Mutating a nanobody against Babesia glutaredoxin-1

The target, glutaredoxin-1 from Babesia: METAEISAWINDHLAKSKVVVFSRSTCPYCVKASGILMGEAPSDVTIVDLDDNPNRPAIMEYFRETTGAATVPRVFIGGKFYGDCSKTVSTLQSGELRKALQNAGCHLK

The starting nanobody, numbered sequentially rather than by an antibody scheme: QVQLVESGGGSVQAGGSLRLSCAASGSISSFKVMGWFRQAPGKEREGVAALSIRFGNTYYADSVKGRFTVSLDNAKNTVYLQMNSLKPEDTALYYCAADAKYDFPSLYPSAYDYWGQGTQVTVSA

Structure prediction before any mutation:
Amino acid sequence: METAEISAWINDHLAKSKVVVFSRSTCPYCVKASGILMGEAPSDVTIVDLDDNPNRPAIMEYFRETTGAATVPRVFIGGKFYGDCSKTVSTLQSGELRKALQNAGCHLK
Amino acid sequence: QVQLVESGGGSVQAGGSLRLSCAASGSISSFKVMGWFRQAPGKEREGVAALSIRFGNTYYADSVKGRFTVSLDNAKNTVYLQMNSLKPEDTALYYCAADAKYDFPSLYPSAYDYWGQGTQVTVSA
Repeated sequence: METAEISAWINDHLAKSKVVVFSRSTCPYCVKASGILMGEAPSDVTIVDLDDNPNRPAIMEYFRETTGAATVPRVFIGGKFYGDCSKTVSTLQSGELRKALQNAGCHLK
Repeated sequence: QVQLVESGGGSVQAGGSLRLSCAASGSISSFKVMGWFRQAPGKEREGVAALSIRFGNTYYADSVKGRFTVSLDNAKNTVYLQMNSLKPEDTALYYCAADAKYDFPSLYPSAYDYWGQGTQVTVSA
């Protein structure tokens, strides 16, 4: 799959939800980050499972180039890369996560 | 300090065409993505089109697909929005925007750190 097709695929997801988590179902960090985000803004979160995606290696390399790491979760808020699980946890604790979600127009619980 | 300057706005009858330009004060290759946004009076700013500088892929709002085309001229440091088959509903202040950090041509305004001042497009019935 070419880079332009991967970019379009990612952006189609980013256009449909204010919070998007690229995830693998067996990843404990993905489960934790997704749980936090669903707890804060349940109607605005989409979790994109990469388990059965044949293009996963190319998607992860695209994330390495564009976000600095080929790891999951990749959390996007308001169409902009936010961080991984560690960022989600630390900013939940500081209150910065709720501010980021509000700024993106999410409906907070 | 990088500045974005829009031009090419104006008044046109429905069915007409306009081409907007967005010039960067520095090299446009210092950005990763460029986007076009619009805001009609009393409405929220909405994404219209976006383009990856590196990869060349584009992304459009459903309301403009097939009518608007975003393109890049590296030699002129300029991004264009060709607007065809214009409708009165397209009347708005049009902004260009850019981001230097992430290569995600998003239609969300929050994805962009750099903004122009806007150029007015008015489409009369």

All structures and binding effects here, however believable, were computed and not measured.

The first candidate carried D113F in the nanobody's CDR3 loop, where the aspartate formed a salt bridge with target K80. It ranked worse than the starting design, which remained the template, the best design so far and the basis for further mutations. The complex could not be modelled reliably. Phenylalanine has no charge to offer a lysine, so losing the salt bridge was the likely cost.

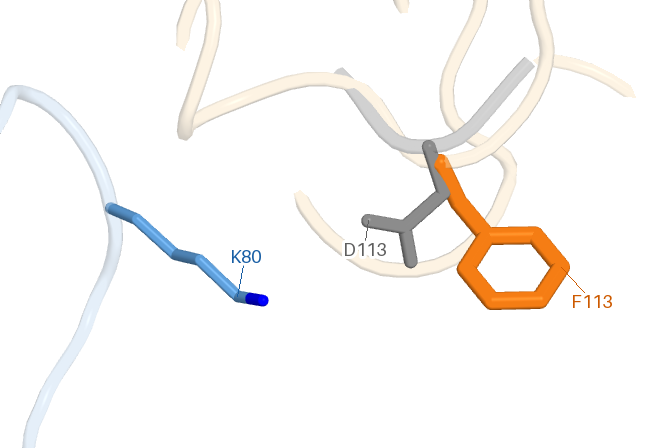
D113F beside target K80, with the old side chain in gray, the new one in orange and the target's residues in blue. Only one of the repeated predictions is pictured each time, with dashes for its possible hydrogen bonds; some don't hold up in repeat predictions, and the text doesn't count them.

A111D changed a CDR3 alanine that only grazed target G78, G79 and K80. This candidate underperformed in silico, and its position on the target was uncertain. Although a lysine was nearby, a carboxylate may have been too large or too polar to sit against the glycine loop.

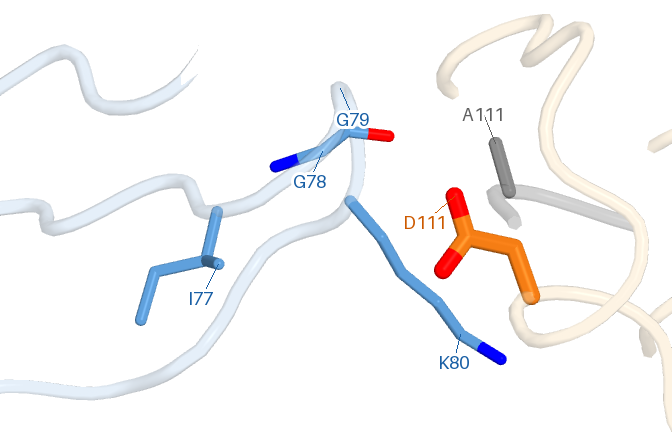
A111D with target I77, G78, G79 and K80.

In CDR2, Y59L replaced a tyrosine that lay against N11, D12 and A15 of a target helix and hydrogen-bonded to D12. The result was expected to be a weaker binder, and no dependable binding mode emerged. Leucine is hydrophobic but lacks both the flat ring and the hydroxyl, either of which may have mattered.

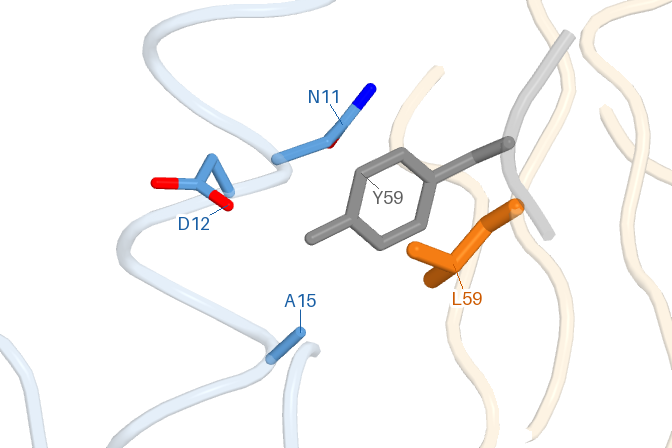
Y59L with target N11, D12 and A15.

S106T added a methyl group to a CDR3 serine that made glancing contact with target N11 and G79. The candidate ranked worse and could not be placed with confidence. Such light contacts did not explain the result, though a branched side chain may have fitted the loop less well.

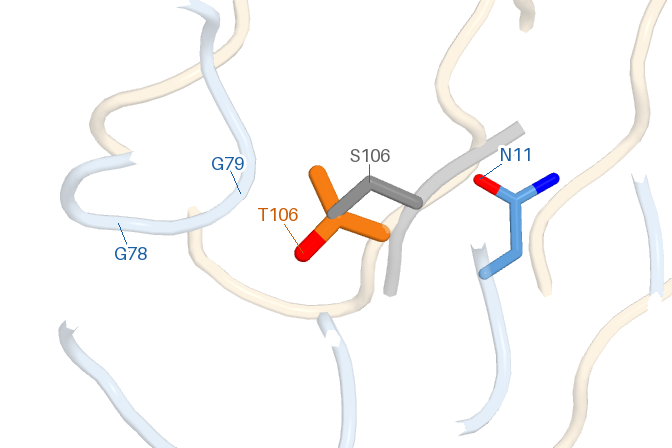
S106T with target N11, G78 and G79.

F104Y altered a CDR3 phenylalanine nestled among target I10, L14, Y62, F63, T66, T67 and F76. It underperformed the template in silico, leaving the arrangement of the complex in doubt. The pocket was largely hydrophobic, and the hydroxyl probably added bulk and polarity where neither was easily accommodated.

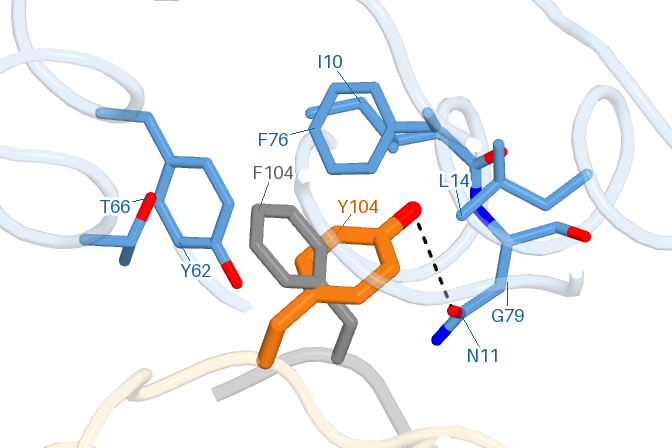
F104Y with target I10, N11, L14, Y62, T66, F76 and G79.

Y108W exchanged one aromatic residue for another in CDR3, where the tyrosine rested on target K18 and G78. This candidate was expected to be a stronger binder and became the template. The tryptophan lay over G78 and G79 and hydrogen-bonded to the backbone of target L14. Elsewhere, nanobody Y59 gained contact with target A8, and Y102 with target T67. Glycines leave the backbone exposed, so the broader ring probably found a good surface to cover while its NH anchored it to the end of the neighbouring helix.

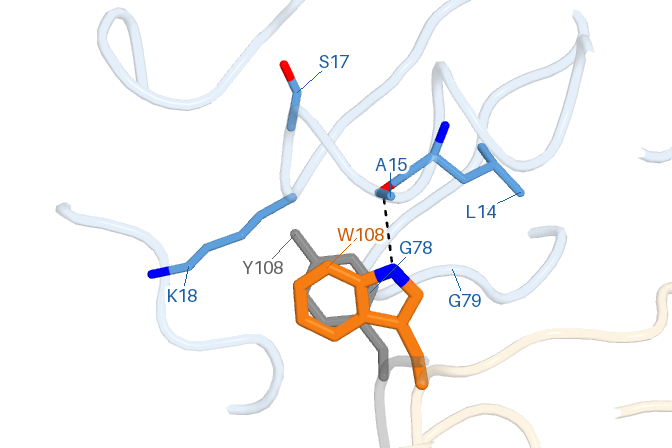
Y108W with target L14, A15, S17, K18, G78 and G79.

With W108 in place, D103N modified a CDR3 aspartate that touched target T66 and shared a backbone-to-backbone hydrogen bond with it. The candidate ranked worse, with no trustworthy model of the complex. Asparagine could in principle make the same backbone bond, so the contacts offered no clear explanation.

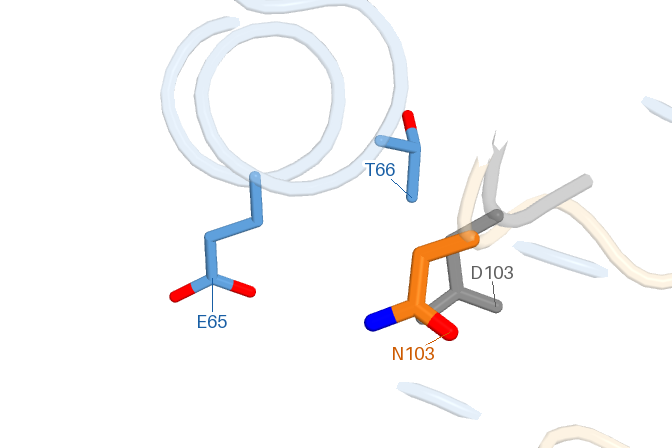
D103N with target E65 and T66.

D103S put a shorter, neutral side chain in place of the same aspartate beside target T66. A much weaker binder was expected, and how it would sit on the target was unresolved. Both substitutions removed the carboxylate, which suggested that its charge helped, perhaps by holding CDR3 in shape.

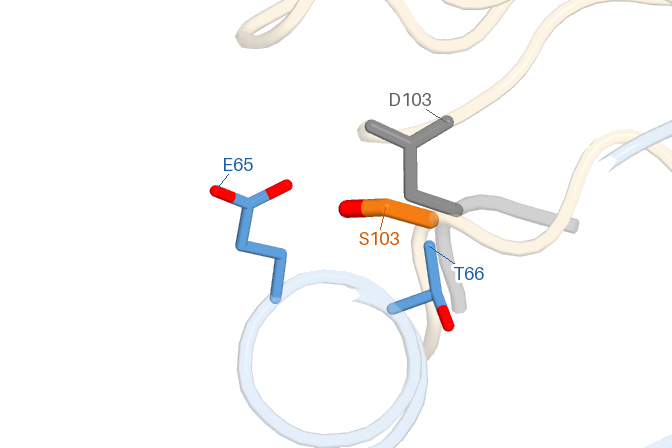
D103S with target E65 and T66.

N57Q lengthened a CDR2 asparagine that touched target A4 and hydrogen-bonded to target S7. In silico it underperformed, and it yielded no reliable placement. The amide was retained, but an extra methylene may have carried it past its partner on the helix.

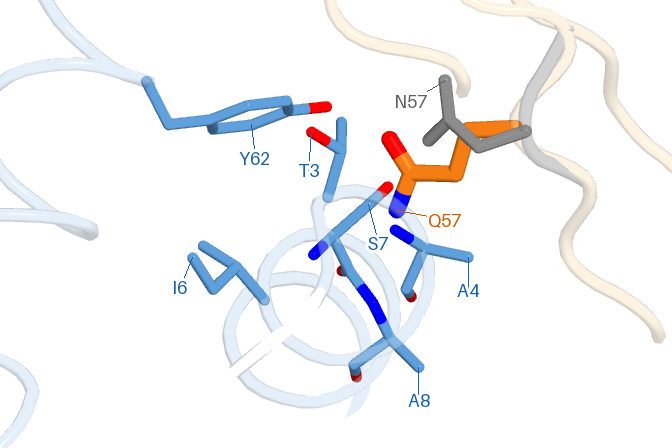
N57Q laid onto the template's pose, with target T3, A4, I6, S7, A8 and Y62.

Y59H returned to the CDR2 tyrosine, which now lay against target A8 and N11 and still hydrogen-bonded to D12. It ranked far worse, and the complex was poorly defined. Histidine keeps a ring and can donate a hydrogen bond, but it was probably too short to reach D12 while covering the same stretch of helix.

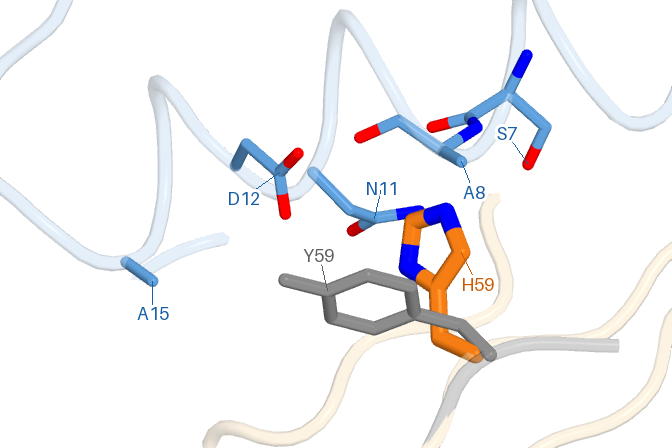
Y59H laid onto the template's pose, with target S7, A8, N11, D12 and A15.

Y59D placed an acid at that same site, in place of the tyrosine's contacts with target A8, N11 and D12. This candidate was expected to be a far weaker binder and had no convincing docked structure. Aspartate lacks the ring and could be repelled by D12. Taken together, the leucine, histidine and aspartate results pointed to a need for tyrosine's combination of reach, flat surface and hydroxyl.

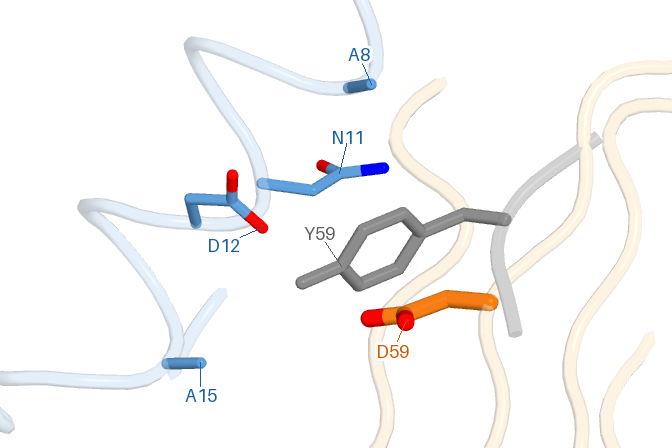
Y59D with target A8, N11, D12 and A15.

S106G removed the side chain of the CDR3 serine that brushed target N11 and G79. The candidate underperformed in silico. The glycine did make a backbone hydrogen bond to N11, but that evidently did not compensate, possibly because the loop became more flexible and lost its hydroxyl. Neither adding to serine nor subtracting from it had helped.

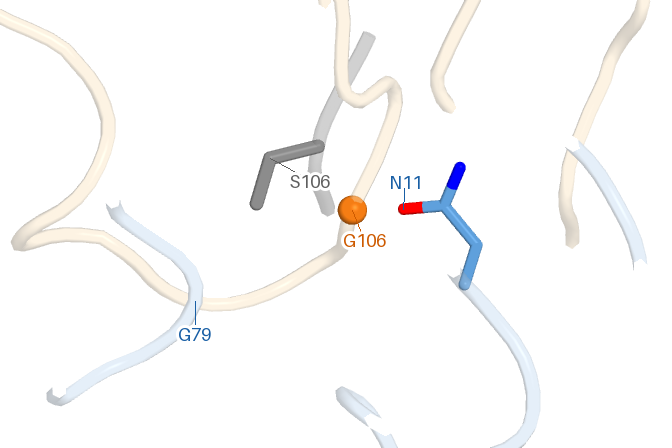
S106G with target N11 and G79.

F104I put a smaller, branched side chain into the pocket where the phenylalanine touched target I10, L14, Y62, F63, T66, T67 and F76. It outperformed the template in silico by a wide margin and took its place. The isoleucine contacted only Y62, T66 and F76, so a larger contact area could not account for the gain. Given that tyrosine had ranked worse, the pocket may have been tight for an aromatic ring, and a compact hydrophobe may have let the surrounding loop settle more comfortably.

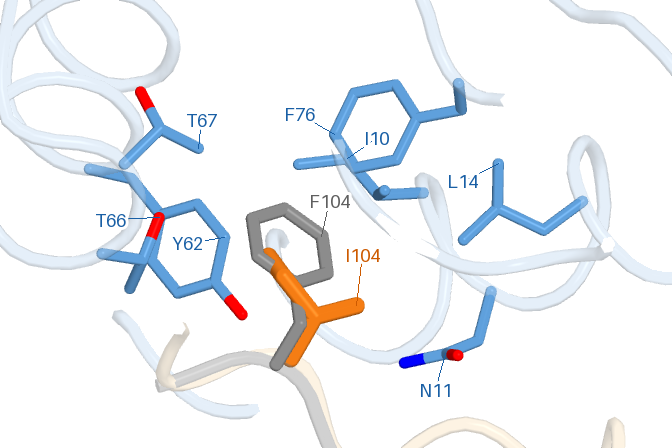
F104I with target I10, N11, L14, Y62, T66, T67 and F76.

In the template carrying both I104 and W108, nanobody S106 hydrogen-bonded to the backbone of target G79. S106Y replaced it with a large aromatic residue, and the candidate ranked far worse. The tyrosine touched target L14, F76, G79 and K80 and hydrogen-bonded to the backbone of F81. Nanobody W108 gained contact with target L14 and A15 but lost K18, nanobody A111 formed a backbone hydrogen bond to target K80, and nanobody F55 lost target T3. The bulky ring seemed to have shifted the interface, and the new contacts did not make up for the disturbance or the lost bond to G79.

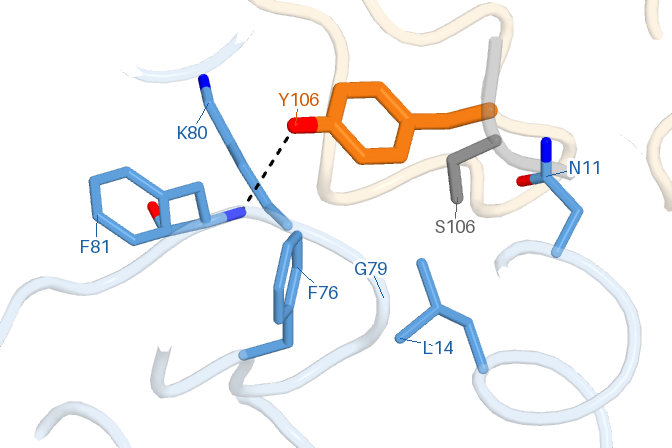
S106Y with target N11, L14, F76, G79, K80 and F81.

Y102R substituted arginine for a CDR3 tyrosine that rested against target T67 and F81. The expectation was a much weaker binder, with no well-supported structure for the complex. A flexible, charged chain was probably a poor replacement for a ring beside F81, and it may also have been repelled by target K80.

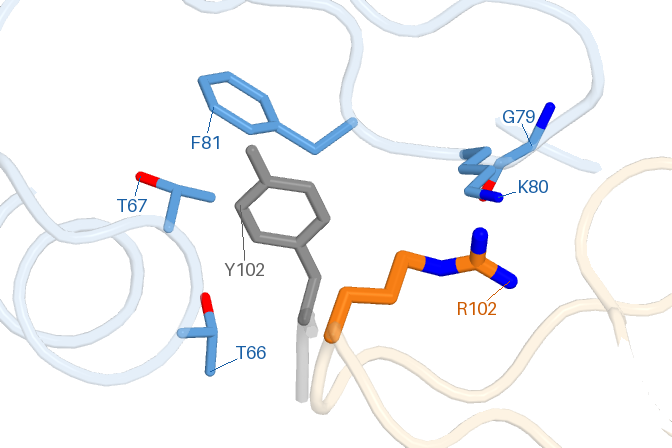
Y102R with target T66, T67, G79, K80 and F81.

D103S was then tried on the template containing I104, where the aspartate still touched target T66 and kept its backbone bond to it. The candidate underperformed badly in silico and again could not be positioned reliably. The preference for aspartate thus held with either neighbour at 104, although its cause remained unclear.

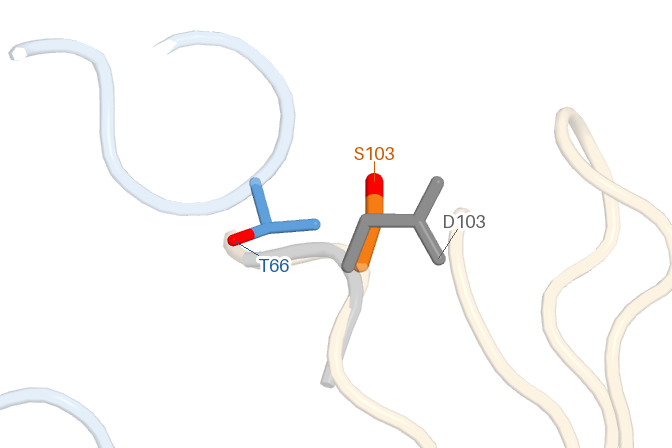
D103S with target T66.

S106R introduced a long, positive side chain where the serine bonded to the backbone of target G79. It ranked far worse, and its binding mode was undetermined. Crowding and the nearby charge of target K80 were plausible causes. With threonine, glycine and tyrosine also ranking below serine, the site appeared to suit a small, unbranched polar side chain.

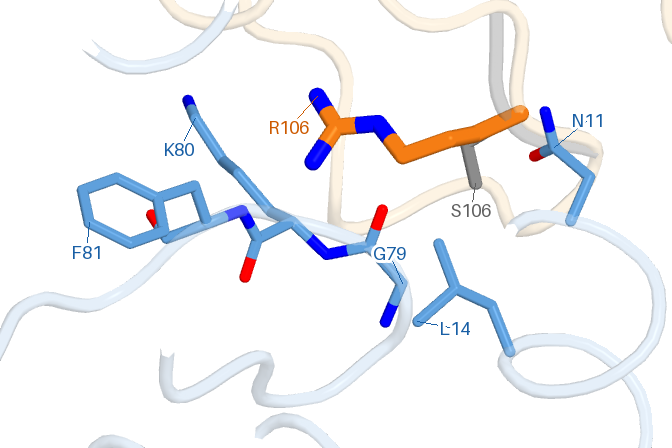
S106R laid onto the template's pose, with target N11, L14, G79, K80 and F81.

R54Y replaced a CDR2 arginine that formed a salt bridge with target E65. The candidate ranked about the same, and the template kept its arginine. The tyrosine made no consistent contact with the target, which suggested that this salt bridge contributed little, perhaps because it was exposed to water.

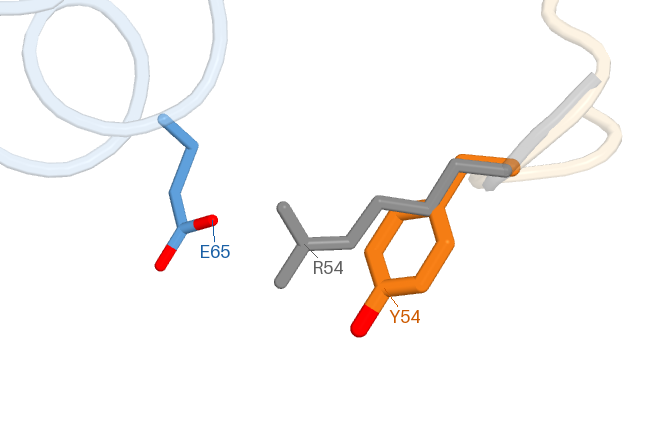
R54Y with target E65.

Y102E put a negative charge where the CDR3 tyrosine lay against target T67 and F81. It was expected to be a far weaker binder, and no credible placement was found. Since charges of both signs had fared poorly here, loss of the aromatic surface was a likelier explanation than repulsion alone.

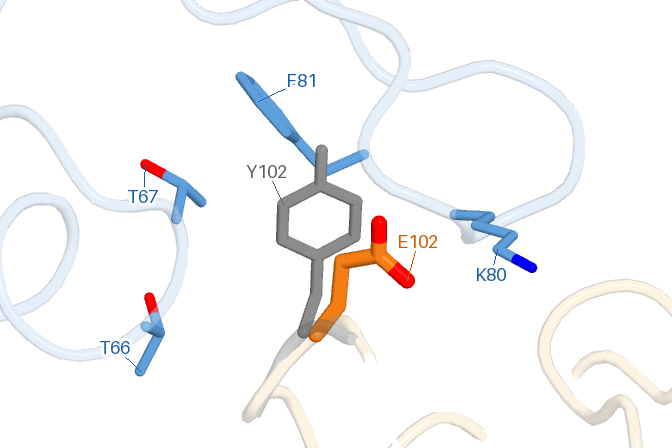
Y102E with target T66, T67, K80 and F81.

The best design overall carried F104I and Y108W. It ranked far better than the starting nanobody, and its interface was predicted with confidence.

Its sequence: QVQLVESGGGSVQAGGSLRLSCAASGSISSFKVMGWFRQAPGKEREGVAALSIRFGNTYYADSVKGRFTVSLDNAKNTVYLQMNSLKPEDTALYYCAADAKYDIPSLWPSAYDYWGQGTQVTVSA

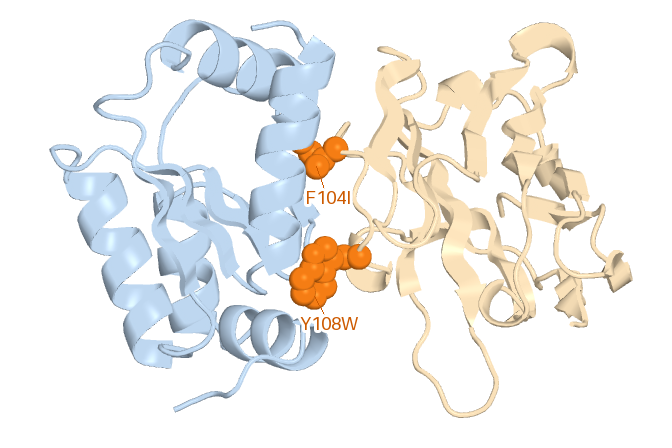
The final complex, with the target in pale blue, the nanobody in pale orange and the side chains that differ from the start as orange spheres.

Against this target, the predictions favored a CDR3 with a compact hydrophobe at 104, facing target Y62, T66 and F76, and a tryptophan at 108, covering target G78 and G79 and bonding to the L14 backbone. They also favored an aromatic ring at 102 against target T67 and F81, aspartate at 103 beside target T66, and serine at 106 for the G79 backbone. Target K80 was met by a small alanine at 111 and by aspartates at 99 and 113, though 99 was never varied. In CDR2, the preferred residues were asparagine at 57 for target S7 and tyrosine at 59 for target D12, while the salt bridge from R54 looked dispensable.

The changes to avoid, by these predictions, were tyrosine at 104, charge at 102 or 111, added bulk or glycine at 106, a longer amide at 57, shorter side chains at 59, and loss of the acid at 103 or 113. Close fit appeared to matter more than the sheer extent of contact.